# Reviewing a helical minibinder against a bacterial RNA-binding protein

The site on this RNA-binding protein from Pseudomonadota mixes nonpolar patches and aromatic rings with basic side chains and exposed backbone groups. A binder has to cover the nonpolar surface while replacing the hydrogen bonds that the polar groups would otherwise make with water. All structures and binding effects described here are predictions, plausible but unmeasured.

Target sequence: MKRKFLALSIVAPSGQRIAQGMKTLEVRSWHPEQLPLKDLLLVENKNFLNHDADEEQGVAVALVDVESVHVWQRNEVEAACASYWAEGYFAWQLSNVRPIKNRVEVPAKRKIYLIEMDHA

Starting binder sequence: QSELERDYEALKVRLAELQREPSKAFAREVHRMAQRLQRKSGGRLSPPMEKVVQEVNEIYQAMFN

Predicted complex (target, then binder):
């Protein structure tokens, strides 16, 4: 049964780290306009997408909820599975992580976008 | 040592510098180096080269997306 999801693309291997429970914060220079987000589909792709119309094949790796967003703190580098810290970024608090176990190929696009995917 | 391997070693050094002193301007330079490495490889990077490119892409996405 196909369903529409809000989706966020994330470059590999950050998507798998979220699906495995290792990465509990997603760090971006922007944040959603409305929170909380429920059933956000994480789509893992290989390359950074430079332009608004860019897309490439990705893999649906997990559904998550985004509970809240706060300014990223230096003591949160490990929670973000990051190799650096810089001032001025937002940490998205992830929860209710539901890994997608079978390979489902879907398009990866910039920002938050709509996608249709079969989900039981 | 091939040109690809020399580019990879240079990228590793610049990535480490970016991780120590992050900036958007420097991240653009390092990302351009990673893209060049991918193009020169014809899309066939060794596992260690792929890992470095992945790290660059993760930093770049956080800063610019």
């Amino acid at each position: 049964m196909k369903r529409k999801f809000l989706a966020l693309s994330i470059v590999a291997p950050s998507g798998q780290r979220i699906a495995q429970g290792m990465k509990t914060l997603e760090v971006r220079s922007w944040h959603p306009e409305q929170l909380p987000l429920k059933d956000l589909l994480l789509v893992e792709n290989k390359n950074f997408l430079n332009h608004d119309a860019d897309e490439e094949q990705g893999v649906a790796v997990a559904l998550v909820d985004v509970e809240s967003v706060h300014v990223w703190q230096r003591n949160e580098v490990e929670a973000a599975c990051a190799s650096y810290w810089a001032e001025g970024y937002f940490a998205w608090q992830l929860s209710n992580v539901r890994p997608i176990k079978n390979r489902v190929e879907v398009p990866a696009k910039r920002k938050i976008y709509l996608i249709e995917m079969d989900h039981a | 040592q091939s040109e690809l391997e020399r580019d990879y070693e240079a990228l590793k050094v610049r990535l480490a510098e970016l991780q120590r002193e992050p900036s958007k301007a420097f991240a653009r330079e390092v990302h351009r180096m990673a893209q060049r490495l991918q193009r020169k490889s014809g899309g066939r990077l060794s596992p260690p080269m792929e890992k470095v490119v992945q790290e660059v892409n993760e930093i770049y996405q956080a800063m610019f997306n």

The 65-residue binder meets the target mainly through its third helix and C-terminus. Each variant is made from the baseline, the best design up to that point, and compared with it.

## Helix 2, helix 3 and the C-terminus

The first variant changes binder His31 to Asn and Gln61 to Phe. Both original residues touch target Phe48; Gln61 also contacts target Ile10, Val11 and Arg28 and hydrogen-bonds to the Val11 backbone. The modelled interface deteriorates sharply, and no reliable binding arrangement emerges. Phenylalanine cannot supply that hydrogen bond, a plausible cause, although losing His31 may contribute.

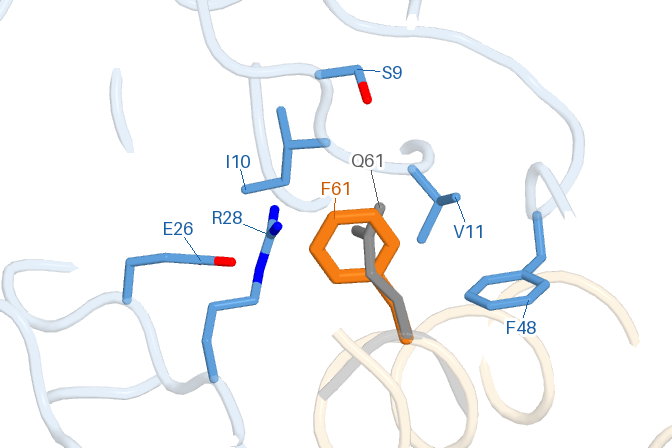
Gln61 to Phe, overlaid on the baseline pose, with the old side chain gray, the new one orange and target residues, including Val11, Arg28 and Phe48, blue. Throughout, dashed lines are the polar contacts of just the one model drawn; the description keeps to bonds found in a majority of the models.

Gln35 to Glu comes with Gln54 to Asn. Gln35 only grazes target Asn50, while Gln54 rests against target Ala12 and Pro13. This variant is expected to be a stronger binder and becomes the baseline. Glu35 hydrogen-bonds to target Asn50, Asn54 keeps the proline contact, and binder Asn65 now reaches target Arg110. The carboxylate may be the better hydrogen-bond acceptor, but neither change is tested alone.

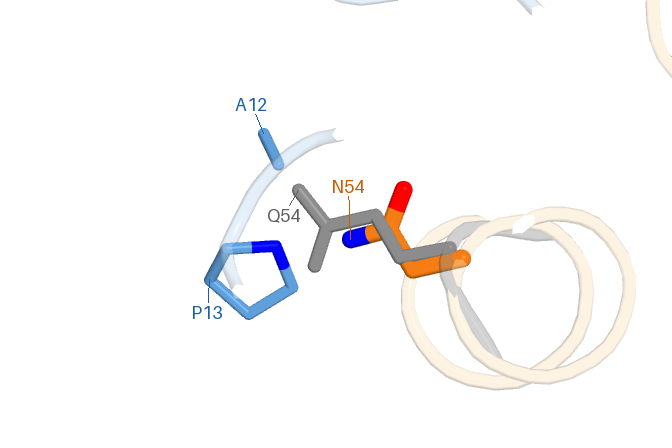
Gln54 to Asn beside target Ala12 and Pro13.

At the C-terminus, Asn65 changes to Asp. The asparagine touches target Phe48 and Arg110, hydrogen-bonds to the backbone of target Lys111, and bonds through its own backbone to target Arg28 and Trp30. The modelled interface improves, and Asp65 is carried forward. It forms salt bridges with target Arg28 and Lys111 and hydrogen bonds with target Ser29 and Trp30. A negative charge probably suits this basic corner, outweighing the contacts that binder Phe64 loses.

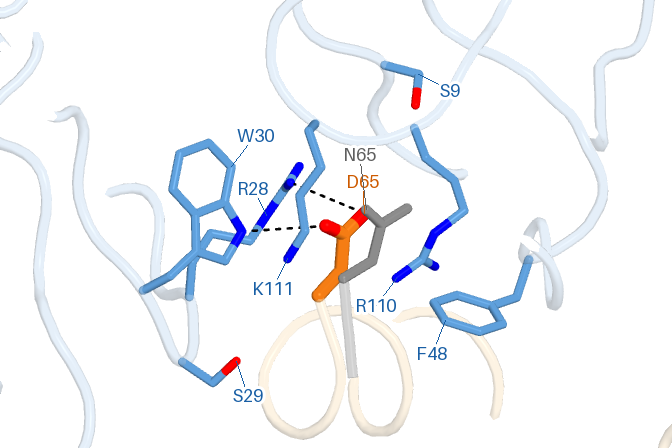
Asn65 to Asp among target Arg28, Ser29, Trp30, Arg110 and Lys111.

## The surface around target Val11 and its flanks

Glu58 to Ala alters a residue that lies against target Val11, hydrogen-bonds to target Ser14 and forms a salt bridge with target Arg17. The change is expected to reduce affinity greatly. Alanine retains only a faint contact with the valine. Since nothing else is changed, the lost polar interactions are the likeliest explanation.

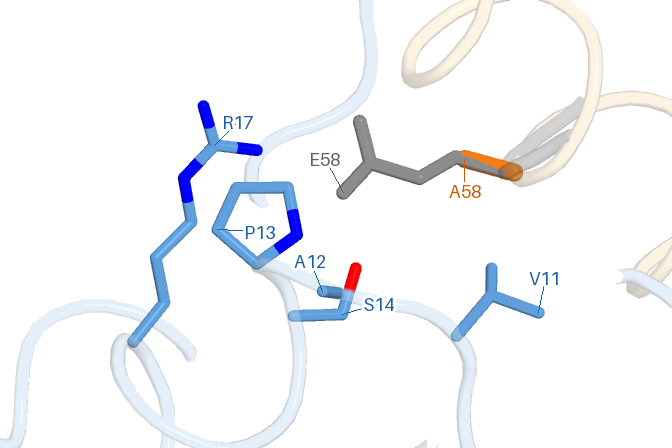
Glu58 to Ala facing target Val11, Ser14 and Arg17.

The next variant combines Glu35 to Asn with Gln61 to Tyr. In the baseline, Glu35 bonds to target Asn50 and Gln61 to the backbone of target Val11. A much weaker binder is expected, and its placement on the target is uncertain. A bulky ring may not fit where the glutamine amide sits, though the change at position 35 could share the blame.

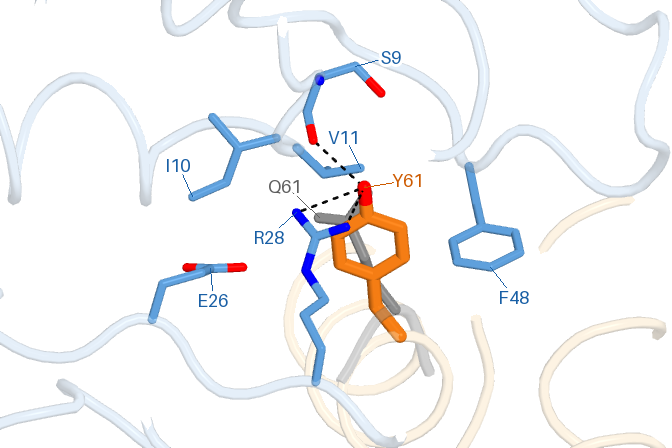
Gln61 to Tyr near target Ile10, Val11, Arg28 and Phe48.

Glu58 to Asn is paired with Met63 to Glu. Glu58 engages target Ser14 and Arg17, and Met63 lies against target Tyr84 and Tyr89. The modelled interface deteriorates severely, leaving no dependable picture of the complex. Giving up a salt bridge and placing a charge against aromatic rings could each be costly.

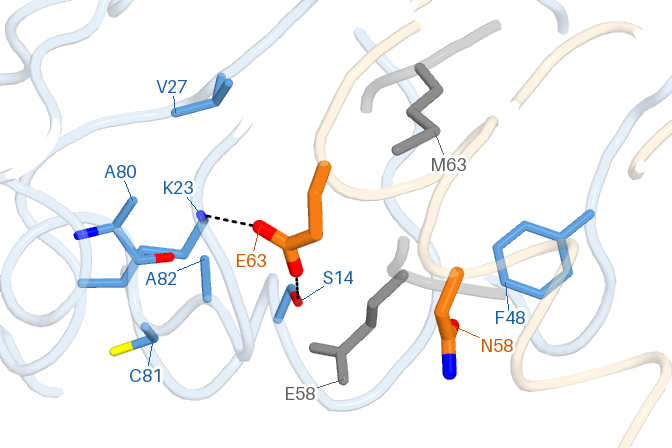
Glu58 to Asn and Met63 to Glu, with target residues including Ser14, Val27 and Phe48.

Asn54, in only light contact with target Ala12 and Pro13, changes to Ile. The result is expected to be a far weaker binder. Isoleucine settles against the proline, but binder Lys24, Gln38 and Asn57 lose their respective contacts with target Tyr89, Asn47 and Val11. The branched side chain may shift the binder; the local contacts alone do not explain so large an effect.

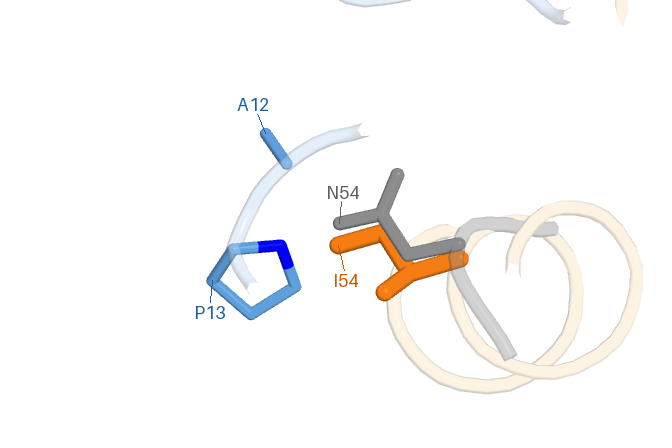
Asn54 to Ile next to target Ala12 and Pro13.

Ala62 to Gln accompanies Asp65 to Asn. Ala62 touches target Val27 and shares a backbone hydrogen bond with target Ser29, while Asp65 pairs with target Arg28 and Lys111. Together the changes are expected to reduce affinity substantially. Gln62 adds a hydrogen bond to target Tyr84, but the terminal salt bridges disappear, as do helix 2's bonds to target Asn47 and Asn50. Undoing the earlier gain at position 65 probably accounts for part of the loss.

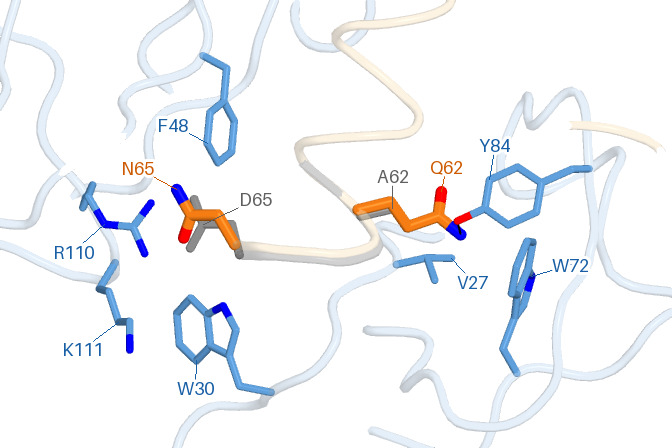
Asp65 to Asn and Ala62 to Gln, with target Val27, Trp30, Tyr84 and Lys111.

Another variant changes Gln38 to Gly and Asn57 to Val. Gln38 hydrogen-bonds to target Asn47, and Asn57 contacts target Val11. Here the modelled interface deteriorates greatly, and the binder cannot be placed with confidence. Glycine removes a bonding side chain, and both new residues are poor helix formers, so the binder's own structure may suffer.

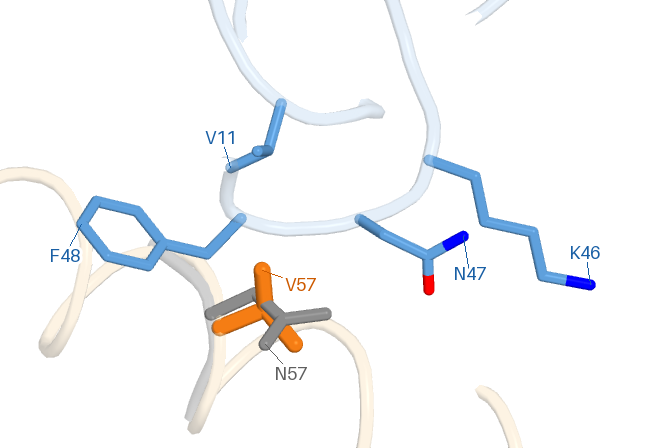
Asn57 to Val near target Val11, Lys46, Asn47 and Phe48.

Glu58 to Gln is tried with Ala62 to Met, altering the partners of target Arg17 and Val27, respectively. This variant is expected to be a weaker binder. Gln58 still hydrogen-bonds to target Ser14 and Arg17 but forms no salt bridge, and Met62 extends to target Trp72 and Tyr84. The retained bonds may explain why the loss is milder than with Ala58, although the methionine's effect cannot be separated.

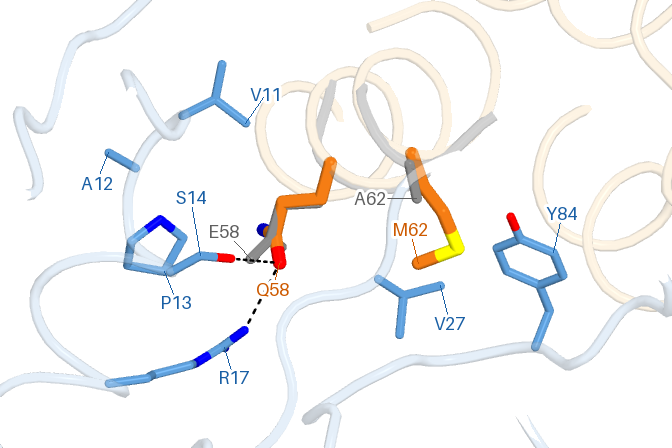
Ala62 to Met and Glu58 to Gln, with target Ser14, Arg17, Val27 and Tyr84.

## Helix 3 between target Phe48 and Tyr84

Asn54 to Leu comes with Ile59 to Asn. Asn54 brushes target Ala12 and Pro13, while Ile59 leans on target Tyr84. The pair is expected to reduce affinity sharply, and the model finds no convincing bound position. A polar residue at 59 probably covers the ring poorly, and leucine at 54 may share the drawback of isoleucine there.

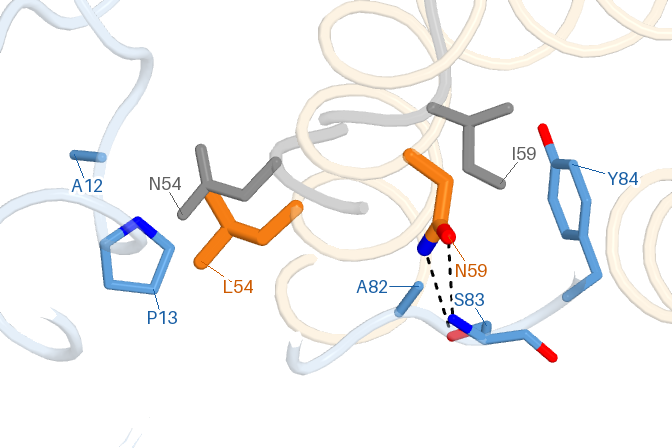
Ile59 to Asn and Asn54 to Leu, with target Ala12, Pro13 and Tyr84.

Two neighbours change together, Tyr60 to Trp and Gln61 to Leu. Both originally contact target Phe48, with Gln61 also bonding to the backbone of target Val11. The modelled interface deteriorates drastically, and the new contacts cannot be trusted. Leucine would leave that backbone group without its partner, while tryptophan may crowd the phenylalanine.

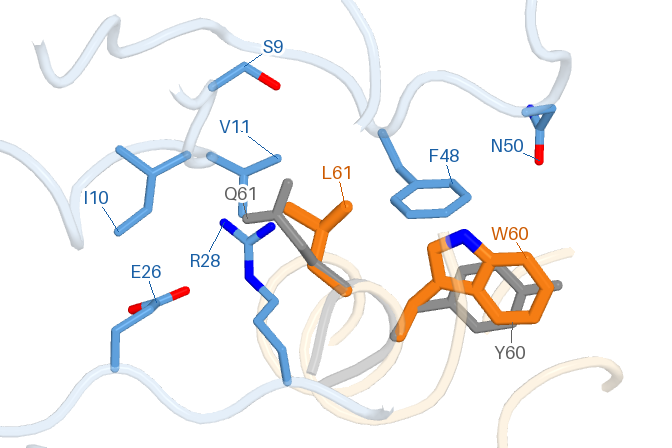
Gln61 to Leu and Tyr60 to Trp, overlaid on the baseline pose near target Val11, Phe48 and Asn50.

Glu58 to Met and Ala62 to Asp move a negative charge one turn along the helix. Glu58 pairs with target Arg17, and Ala62 sits against target Val27. This is expected to be a much weaker binder, with no well-defined complex. The likely costs are the missing salt bridge and a carboxylate pressed against nonpolar surface.

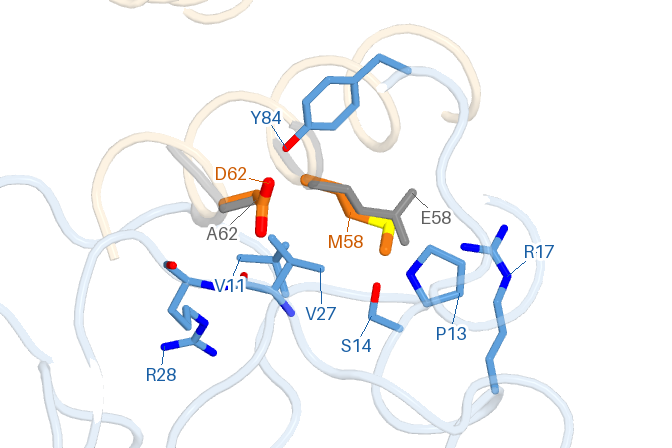
Ala62 to Asp and Glu58 to Met, overlaid on the baseline pose near target Ser14, Arg17 and Val27.

Glu55, which hydrogen-bonds to target Ser83, changes to Arg. A large reduction in affinity is expected. Arginine keeps that bond and adds another to the backbone of target Cys81, but it brings positive charge close to target Arg17. Binder Pro22 also loses touch with target Ala86. Repulsion appears to outweigh the added hydrogen bond.

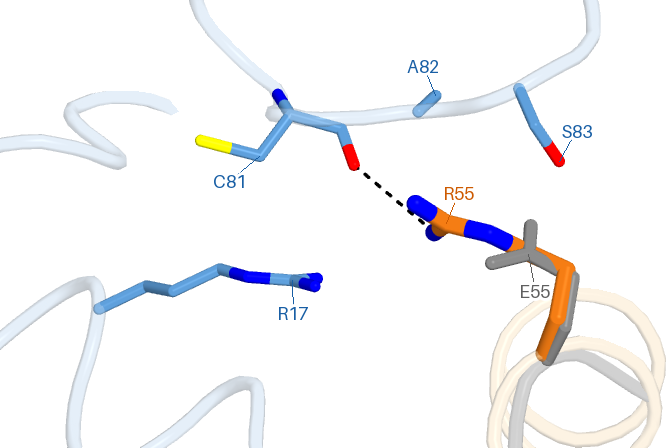
Glu55 to Arg beside target Arg17, Cys81, Ala82 and Ser83.

Gln19 to Arg is combined with Gln61 to Met. These glutamines hydrogen-bond to target Ser83 and the target Val11 backbone, respectively. The modelled interface deteriorates severely, and the binding geometry is unresolved. Methionine resembles glutamine in size but lacks its amide, which suggests that shape alone is insufficient at 61, though Arg19 may also do harm.

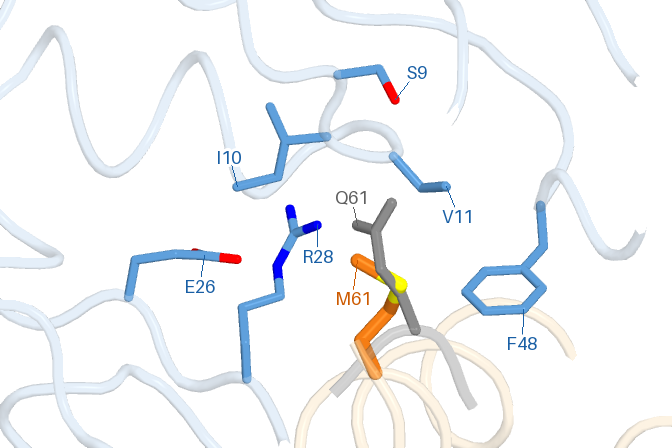
Gln61 to Met among target Ser9, Ile10, Val11 and Arg28.

## The binder's C-terminal segment and its aromatic neighbours

Met63 to Phe is paired with Asp65 to Trp. Met63 contacts target Tyr84 and Tyr89, and Asp65 forms salt bridges with target Arg28 and Lys111. The variant is expected to be a far weaker binder and has no credible docked arrangement. Replacing the terminal acid with a large ring probably suits the basic corner poorly; the role of Phe63 remains unclear.

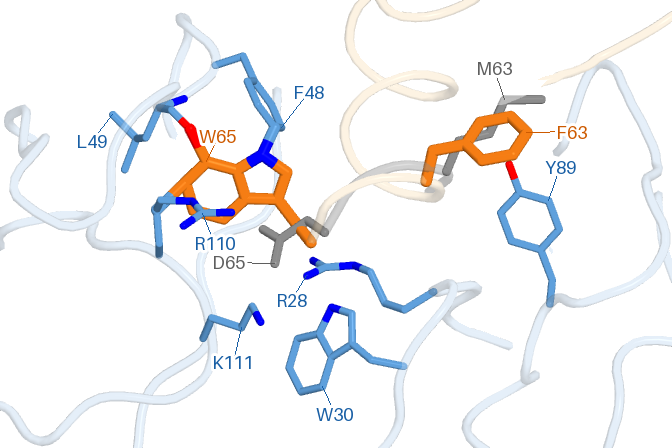
Asp65 to Trp and Met63 to Phe, with target Arg28, Trp30, Tyr89 and Lys111.

Glu29 to Ile comes with Tyr60 to Met. Binder Glu29 has no persistent contact with the target, while Tyr60 lies against target Phe48. The changes are expected to enhance affinity, and both enter the baseline. Met60 keeps the ring contact, and Ile29 still has no steady partner. Binder Asn57 and Gln61 gain bonds to the backbones of target Lys46 and Ser9, respectively, although Glu35 loses its bond to target Asn50. Flexible methionine may let the helix seat better, but an indirect effect of Ile29 is also possible.

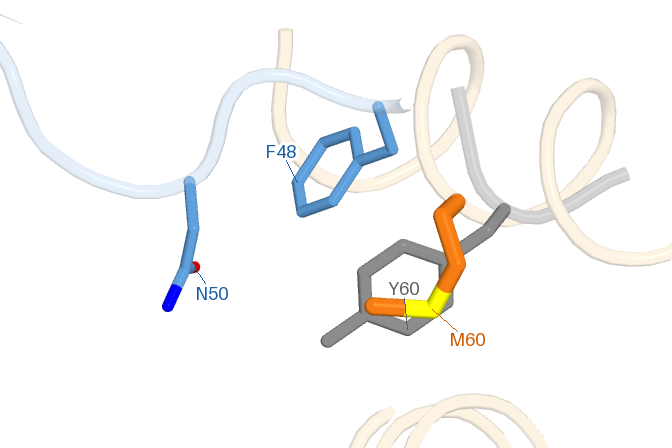
Tyr60 to Met beside target Phe48 and Asn50.

Ala62 to Gly is tried with Asp65 to Leu. In this baseline, Ala62 touches target Tyr89 and keeps its backbone bond to target Ser29. Asp65 contacts target Arg110 and hydrogen-bonds with target Arg28, Trp30 and Lys111. The modelled interface deteriorates greatly, with no reliable placement of the binder. Glycine may loosen the helix end, and leucine is probably a poor match for the basic surroundings.

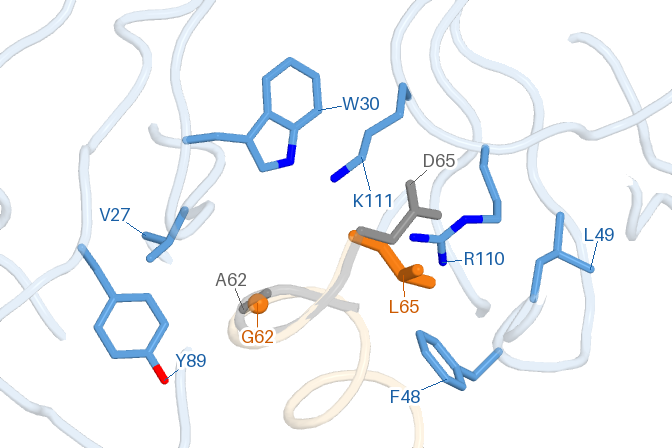
Asp65 to Leu and Ala62 to Gly, overlaid on the baseline pose near target Trp30, Tyr89, Arg110 and Lys111.

## The interface as a whole

The best design carries Glu29 to Ile, Gln35 to Glu, Gln54 to Asn, Tyr60 to Met and Asn65 to Asp. It is expected to be a much stronger binder than the starting design, and its interface is modelled with confidence.

Final binder sequence: QSELERDYEALKVRLAELQREPSKAFARIVHRMAERLQRKSGGRLSPPMEKVVNEVNEIMQAMFD

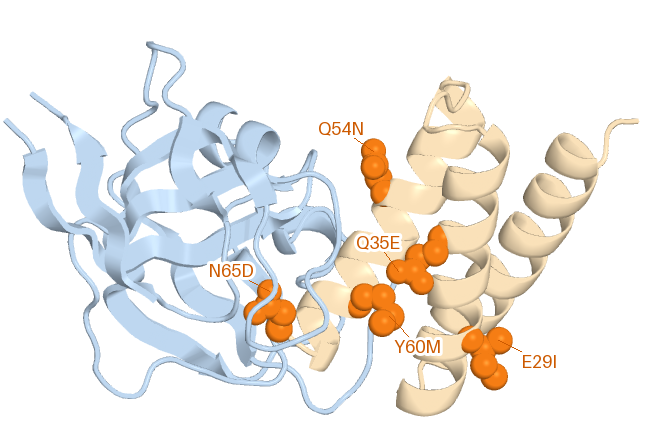
The final complex, with the target pale blue, the binder pale orange and side chains that differ from the start as orange spheres.

The predictions favor an interface carried by helix 3 and the C-terminus, with acidic side chains near the target's basic groups. Single changes give the clearest evidence: Glu58 facing target Ser14 and Arg17, Glu over Arg at 55, and Asp over Asn at 65. The Asp65 salt bridges are absent from the final model, so its exact partners are less certain than the preference itself.

The predictions also favor keeping Gln61, whose amide bonds to the target backbone at Ser9 and Val11. Every aromatic or aliphatic replacement tried fares much worse, though always alongside another change. Around it, the favored design covers target Phe48, Tyr84 and Tyr89 with the nonpolar Ile59, Met60, Met63 and Phe64, and keeps a small Ala62 and a polar Asn54. Phe64 is never varied, and the individual contributions of Ile29, Glu35 and Met60 are unresolved.

The models argue against positive charge near target Arg17, branched hydrophobic residues at binder position 54 and, more tentatively, polar replacements at 59, 62 and 63. Extra contacts are not enough when they come at the expense of charge pairing.